The binder covers a mostly helical surface of thymidylate kinase from Alphaproteobacteria. Alanines, methionines and other nonpolar residues fill the middle of this patch, and acidic side chains lie around it. The binder is a 94-residue miniprotein that lays its second and third helices across the site.

Target sequence: MAGLFITFEGGEGSGKSTQVARLAEALRKLGRTVVTTREPGGTTGADMIREMVLGGDAEAFGNDVEAALFAAARADHVDSVIAPALAGGADVICDRFHDSTRVYQGRGDNARYLEALEDAAMGDCRPAMTFILDLPAEEGLCRAAARRKTATADRFEAEASSLHEERRLAFLAIAAREPERCHIIDARRPVDIVADDILARVAERLGLTEA

Starting binder: RERLYERFKGRPNFKRDLFSETVLELVADYLEVKKLLRERGSEEARELNREITEEFAKRLFYIVKNFSEFSAEELVDALEDLRDFVDDLEDEVR

All structures and binding outcomes here come from computation, and none has been measured.

## Mutant 1: R16G

The swap R16G, in binder helix 2, comes out behind the starting design in the prediction. Arginine donates a hydrogen bond to the backbone of target A60, whereas glycine makes no lasting contact, and binder T53 also loses touch with target G45. Glycine's flexibility may loosen the helix as well.

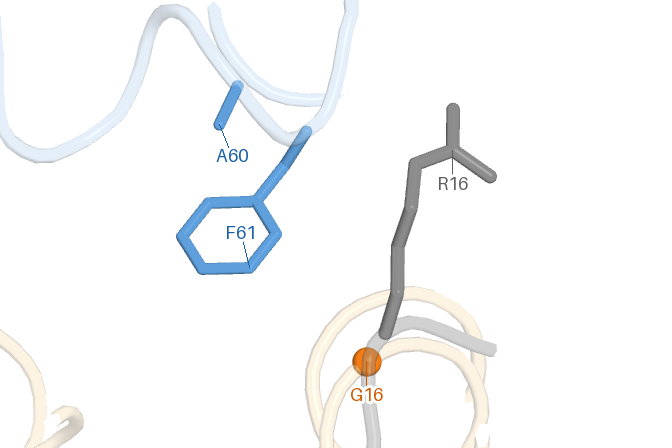
R16G beside target A60 and F61, with the old side chain gray, the new one orange and target residues blue. Throughout, dashed lines are the polar contacts of just the one model drawn; the text counts only contacts that most of the models share.

## Mutant 2: R16Y

R16Y is predicted to be harmless. Tyrosine also gives up the hydrogen bond, but it leans against target F61, and this aromatic contact plausibly compensates. A tie is not carried forward, so the starting design remains the current lead.

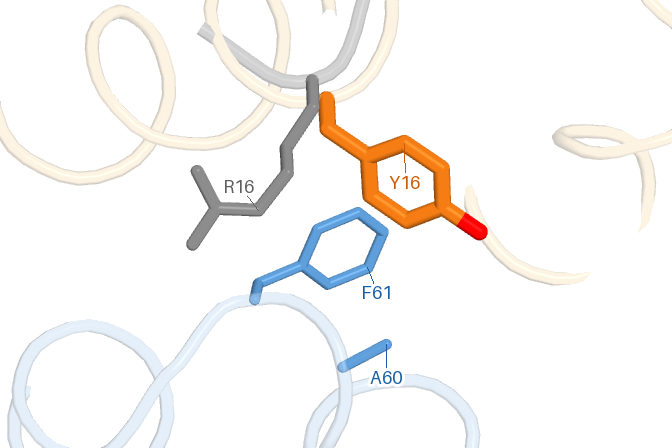
R16Y beside target A60 and F61.

## Mutant 3: R38Y

With R38Y in helix 2, the binder is predicted to bind more weakly. Arginine forms a salt bridge with target D79 and a hydrogen bond to the backbone of target A121. Uncharged tyrosine only grazes target D79 and A83, suggesting that this acidic edge prefers a positive partner.

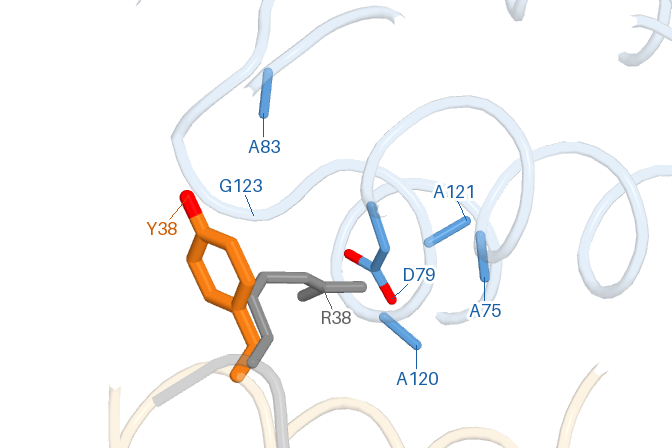
R38Y near target D79, A83 and A121.

## Mutant 4: V64F

V64F, in helix 3, is predicted to stabilize the complex. Valine touches target M52 and D57; phenylalanine keeps both and reaches target A58, F61 and L69, apparently filling a largely nonpolar hollow. Elsewhere, binder R16 gains contact with target F61, while binder T53 and K65 lose some packing. This mutant becomes the current lead.

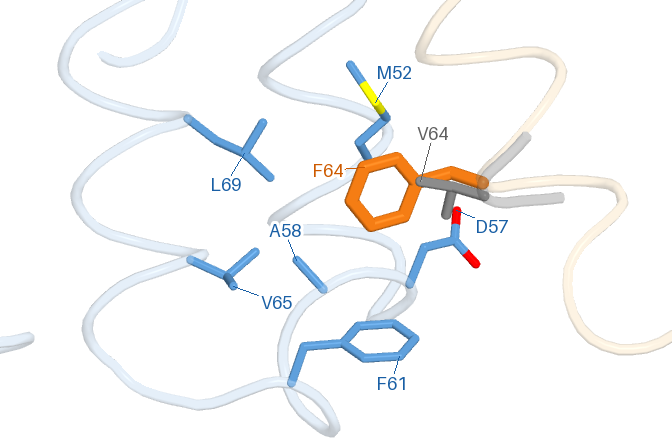
V64F among target M52, D57, A58, F61 and L69.

## Mutant 5: L24S and K65I

Together, L24S and K65I come out far behind in the prediction. In helix 2, leucine rests against target D64 and V65, which the small serine hardly reaches. In helix 3, isoleucine loses lysine's salt bridge to target D57. Either loss could matter, and this mutant cannot separate them.

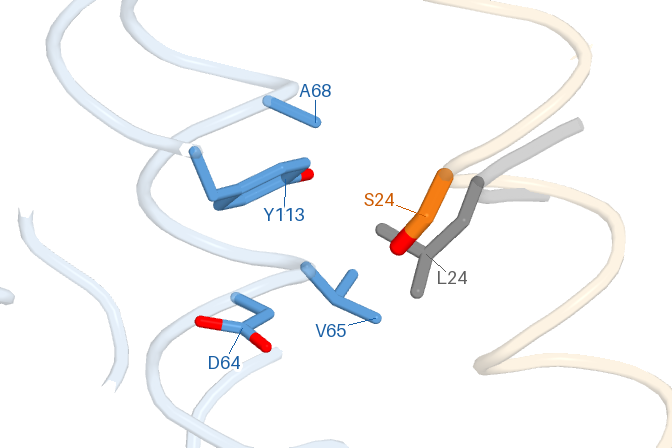
L24S near target D64, V65 and Y113.

## Mutant 6: K58L

K58L, in helix 3, leaves predicted binding about the same. Both side chains lie against target M48, so lysine's hydrocarbon stem seems to serve as well as leucine. The current lead keeps lysine.

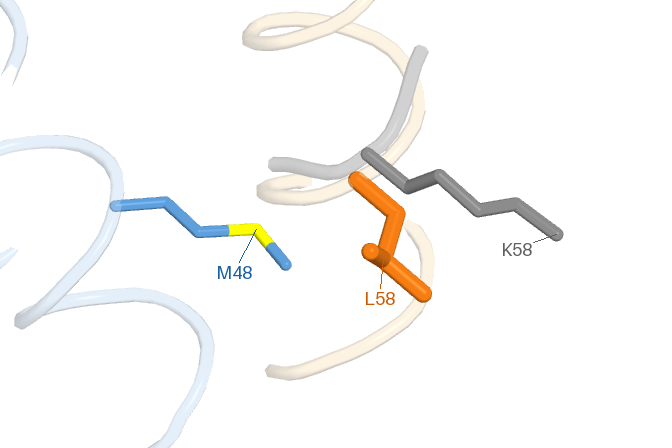
K58L against target M48.

## Mutant 7: F19A

The model finds F19A, in helix 2, harmless. Alanine still touches target F61, and small shifts elsewhere include binder T53 replacing binder A57 against target G45. The large ring appears dispensable, but without a gain the swap is not kept.

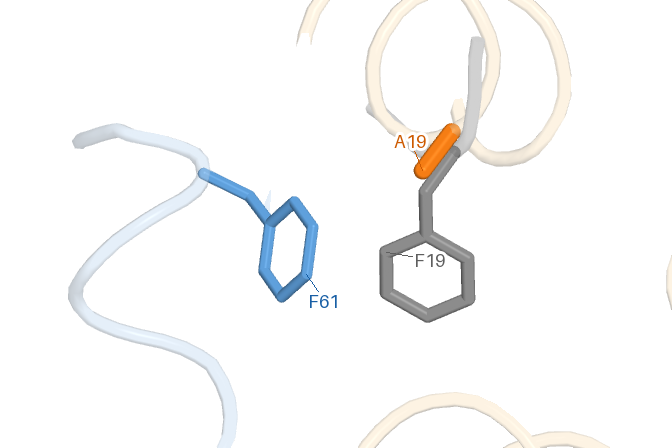
F19A beside target F61.

## Mutant 8: L31K

L31K makes the design far less likely to bind, by the model. This helix 2 leucine sits against target A71 and A120. With lysine, the binder cannot be placed reliably, so its new contacts are unknown. A likely cause is the cost of burying a charge among alanines.

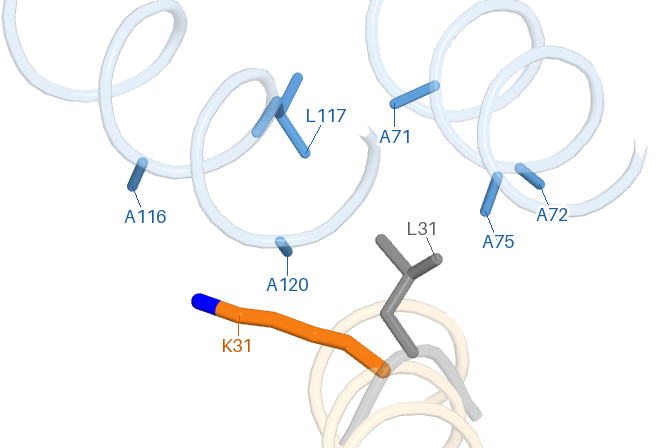
L31K, laid onto the earlier design's pose, near target A71, L117 and A120.

## Mutant 9: L24Y

L24Y is predicted to be very harmful. Tyrosine reaches target Y113 but abandons leucine's contacts with target D64 and V65. Its ring may be too large for the space that leucine occupies.

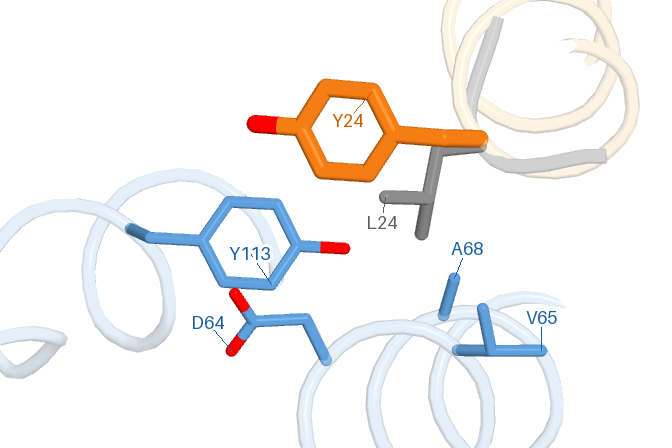
L24Y near target D64, V65 and Y113.

## Mutant 10: L24H and N49S

The pair L24H and N49S comes out ahead in the prediction. Histidine, more compact than tyrosine, stays against target D64 and V65 while touching and hydrogen bonding to target Y113. In helix 3, serine gives up asparagine's hydrogen bond to target D79.

Binder Y30 now meets target A72 and hydrogen bonds to its backbone, and binder T53 regains target G45. Histidine offers a tempting explanation, but neither swap is tested alone. Both join V64F in the current lead.

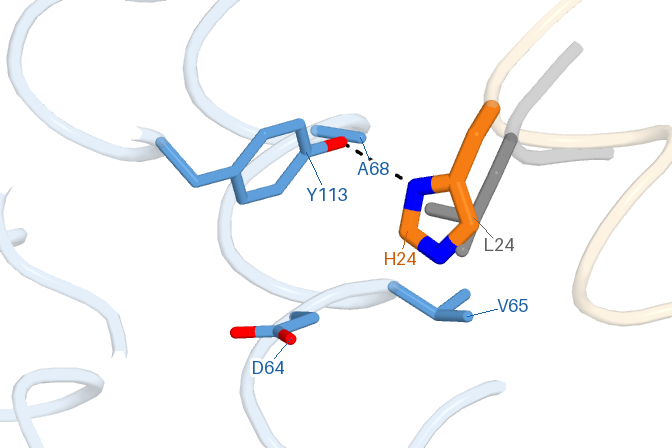
L24H with target D64, V65 and Y113.

## Mutant 11: L31E

L31E is predicted to destabilize the complex severely. Leucine contacts target A120 in the current lead, while glutamate yields no trustworthy bound arrangement. Both charges fare badly here, which points to a need for a nonpolar side chain.

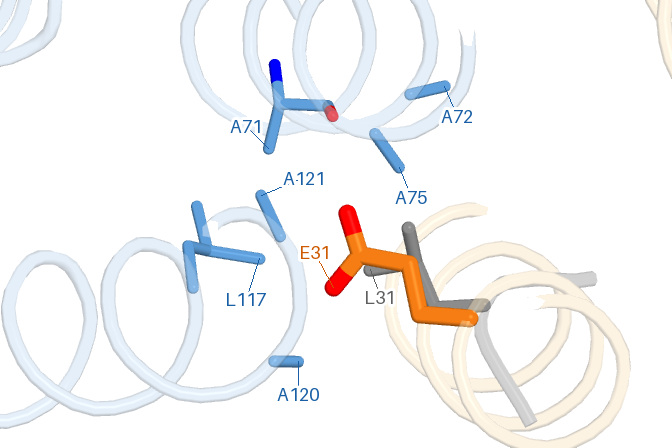
L31E near target A71, L117 and A120.

## Mutant 12: Y30A

The Y30A mutant, altered in helix 2, is predicted to bind much more weakly. Alanine loses both the packing against target A72 and the hydrogen bond to its backbone. Because ring and hydroxyl disappear together, either could account for the drop.

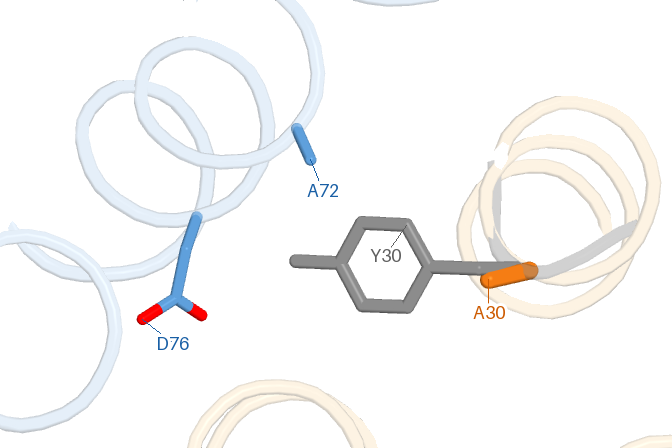
Y30A near target A72 and D76.

## Mutant 13: V27L and R50K

Combining V27L and R50K puts the design far behind in the prediction. In helix 2, leucine adds target L69 to valine's contact with target A68. However, binder H24 loses target D64 and V65, and binder Y30 loses its hydrogen bond, as though the extra bulk displaces neighbours. At position 50 in helix 3, both residues merely brush target D76 and S80. This pair alone cannot assign the blame.

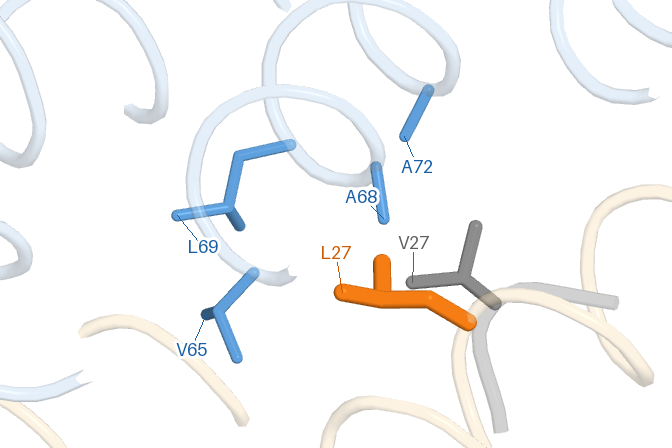
V27L among target V65, A68, L69 and A72.

## Mutant 14: K65R

K65R is neutral in the prediction and is not kept. Lysine forms a salt bridge with target D57, whereas arginine scarcely touches it. That bridge therefore seems to contribute little, perhaps because water competes for both charges.

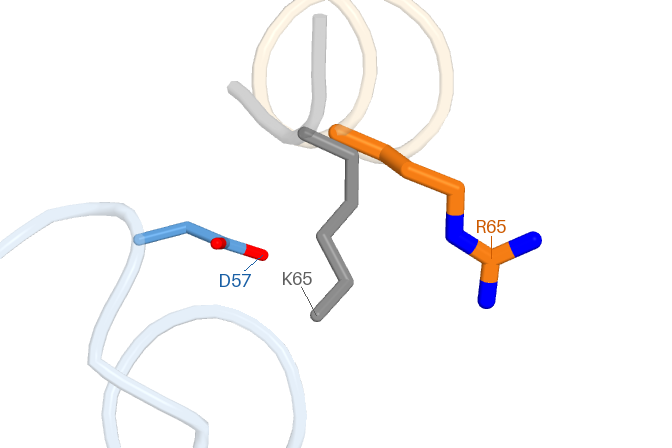
K65R beside target D57.

## Mutant 15: R50K

On its own, R50K is predicted to be harmless. Lysine settles against target S80 with no clear benefit, so arginine stays. This implicates V27L in the large loss of mutant 13, although an effect of the combination remains possible.

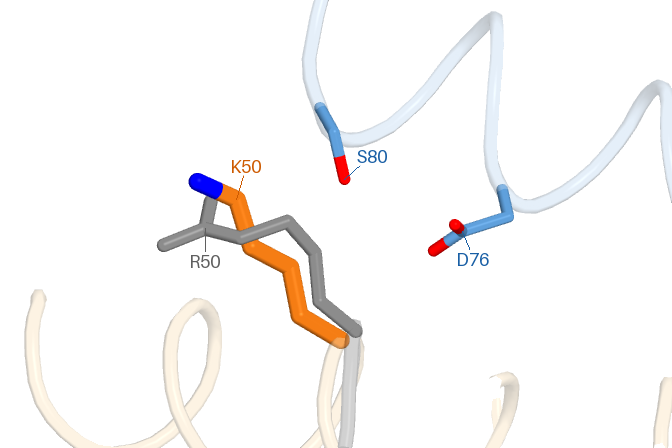
R50K near target D76 and S80.

## Mutant 16: F61K

Swapping the binder's own F61, in helix 3, for lysine (F61K) is predicted to be helpful. Lysine preserves the contact with target M52 and adds a salt bridge to target E51. Its nonpolar stem and charged tip appear well matched to this border between greasy and acidic surface. The swap enters the current lead.

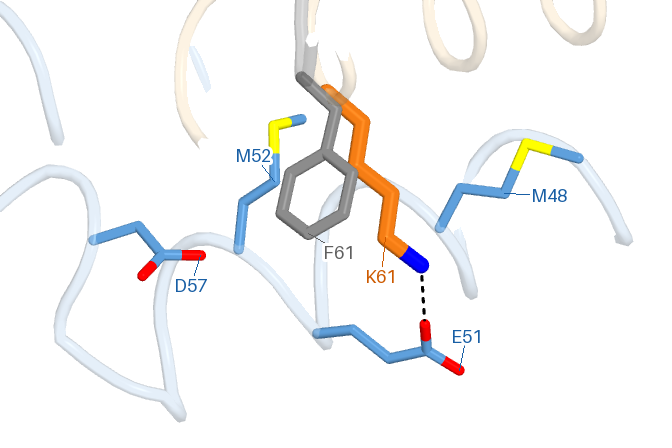
Binder F61K with target E51 and M52.

## Mutant 17: Y30F

Y30F comes out level in the prediction, and tyrosine stays. Phenylalanine loses the hydrogen bond to target A72 and has no persistent target contact, while binder L31 and K58 pick up target A71 and M48, respectively. Direct contacts do not explain why it fares so much better than alanine; the ring may support the binder's own structure.

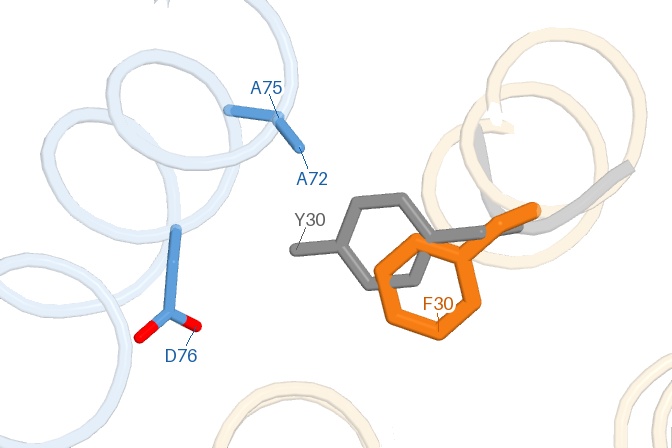
Y30F near target A72, A75 and D76.

## What the target wants

The best design carries L24H, N49S, F61K and V64F. It comes out far ahead of the start in the prediction, with a confidently modelled interface.

Final binder: RERLYERFKGRPNFKRDLFSETVHELVADYLEVKKLLRERGSEEARELSREITEEFAKRLKYIFKNFSEFSAEELVDALEDLRDFVDDLEDEVR

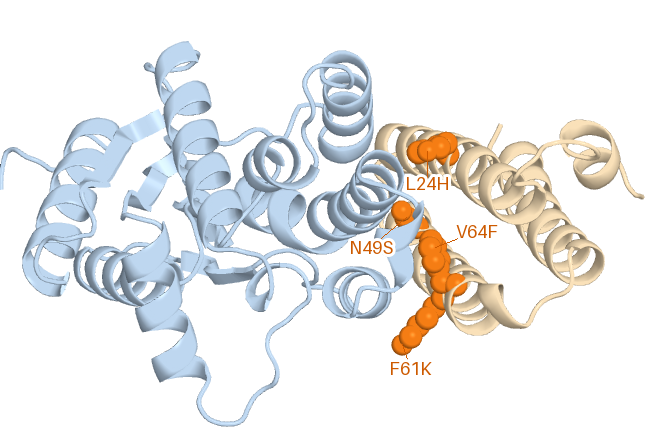
The final complex, with the target pale blue, the binder pale orange and side chains that differ from the start as orange spheres.

On binder helix 2, the predictions favor a close fit to the target's alanine-rich surface: nonpolar leucine at 31, probably the small valine at 27, and an aromatic ring at 30, with or without its hydroxyl. At 24 they favor a medium-sized side chain that stays against target D64 and V65, with histidine doing best when accompanied by N49S. Arginine at 38 suits target D79, which binder K34 also engages, though that lysine is never varied.

On helix 3, they favor phenylalanine at 64 to fill the nonpolar hollow and lysine at 61 to meet target E51. Binder positions 19, 50, 58 and 65 tolerate the single swaps tried. The predictions argue against a charge at 31, alanine at 30, glycine at 16 and tyrosine at 24 or 38. Less certainly, since they appear only in paired swaps, serine at 24 and leucine at 27 are also best avoided.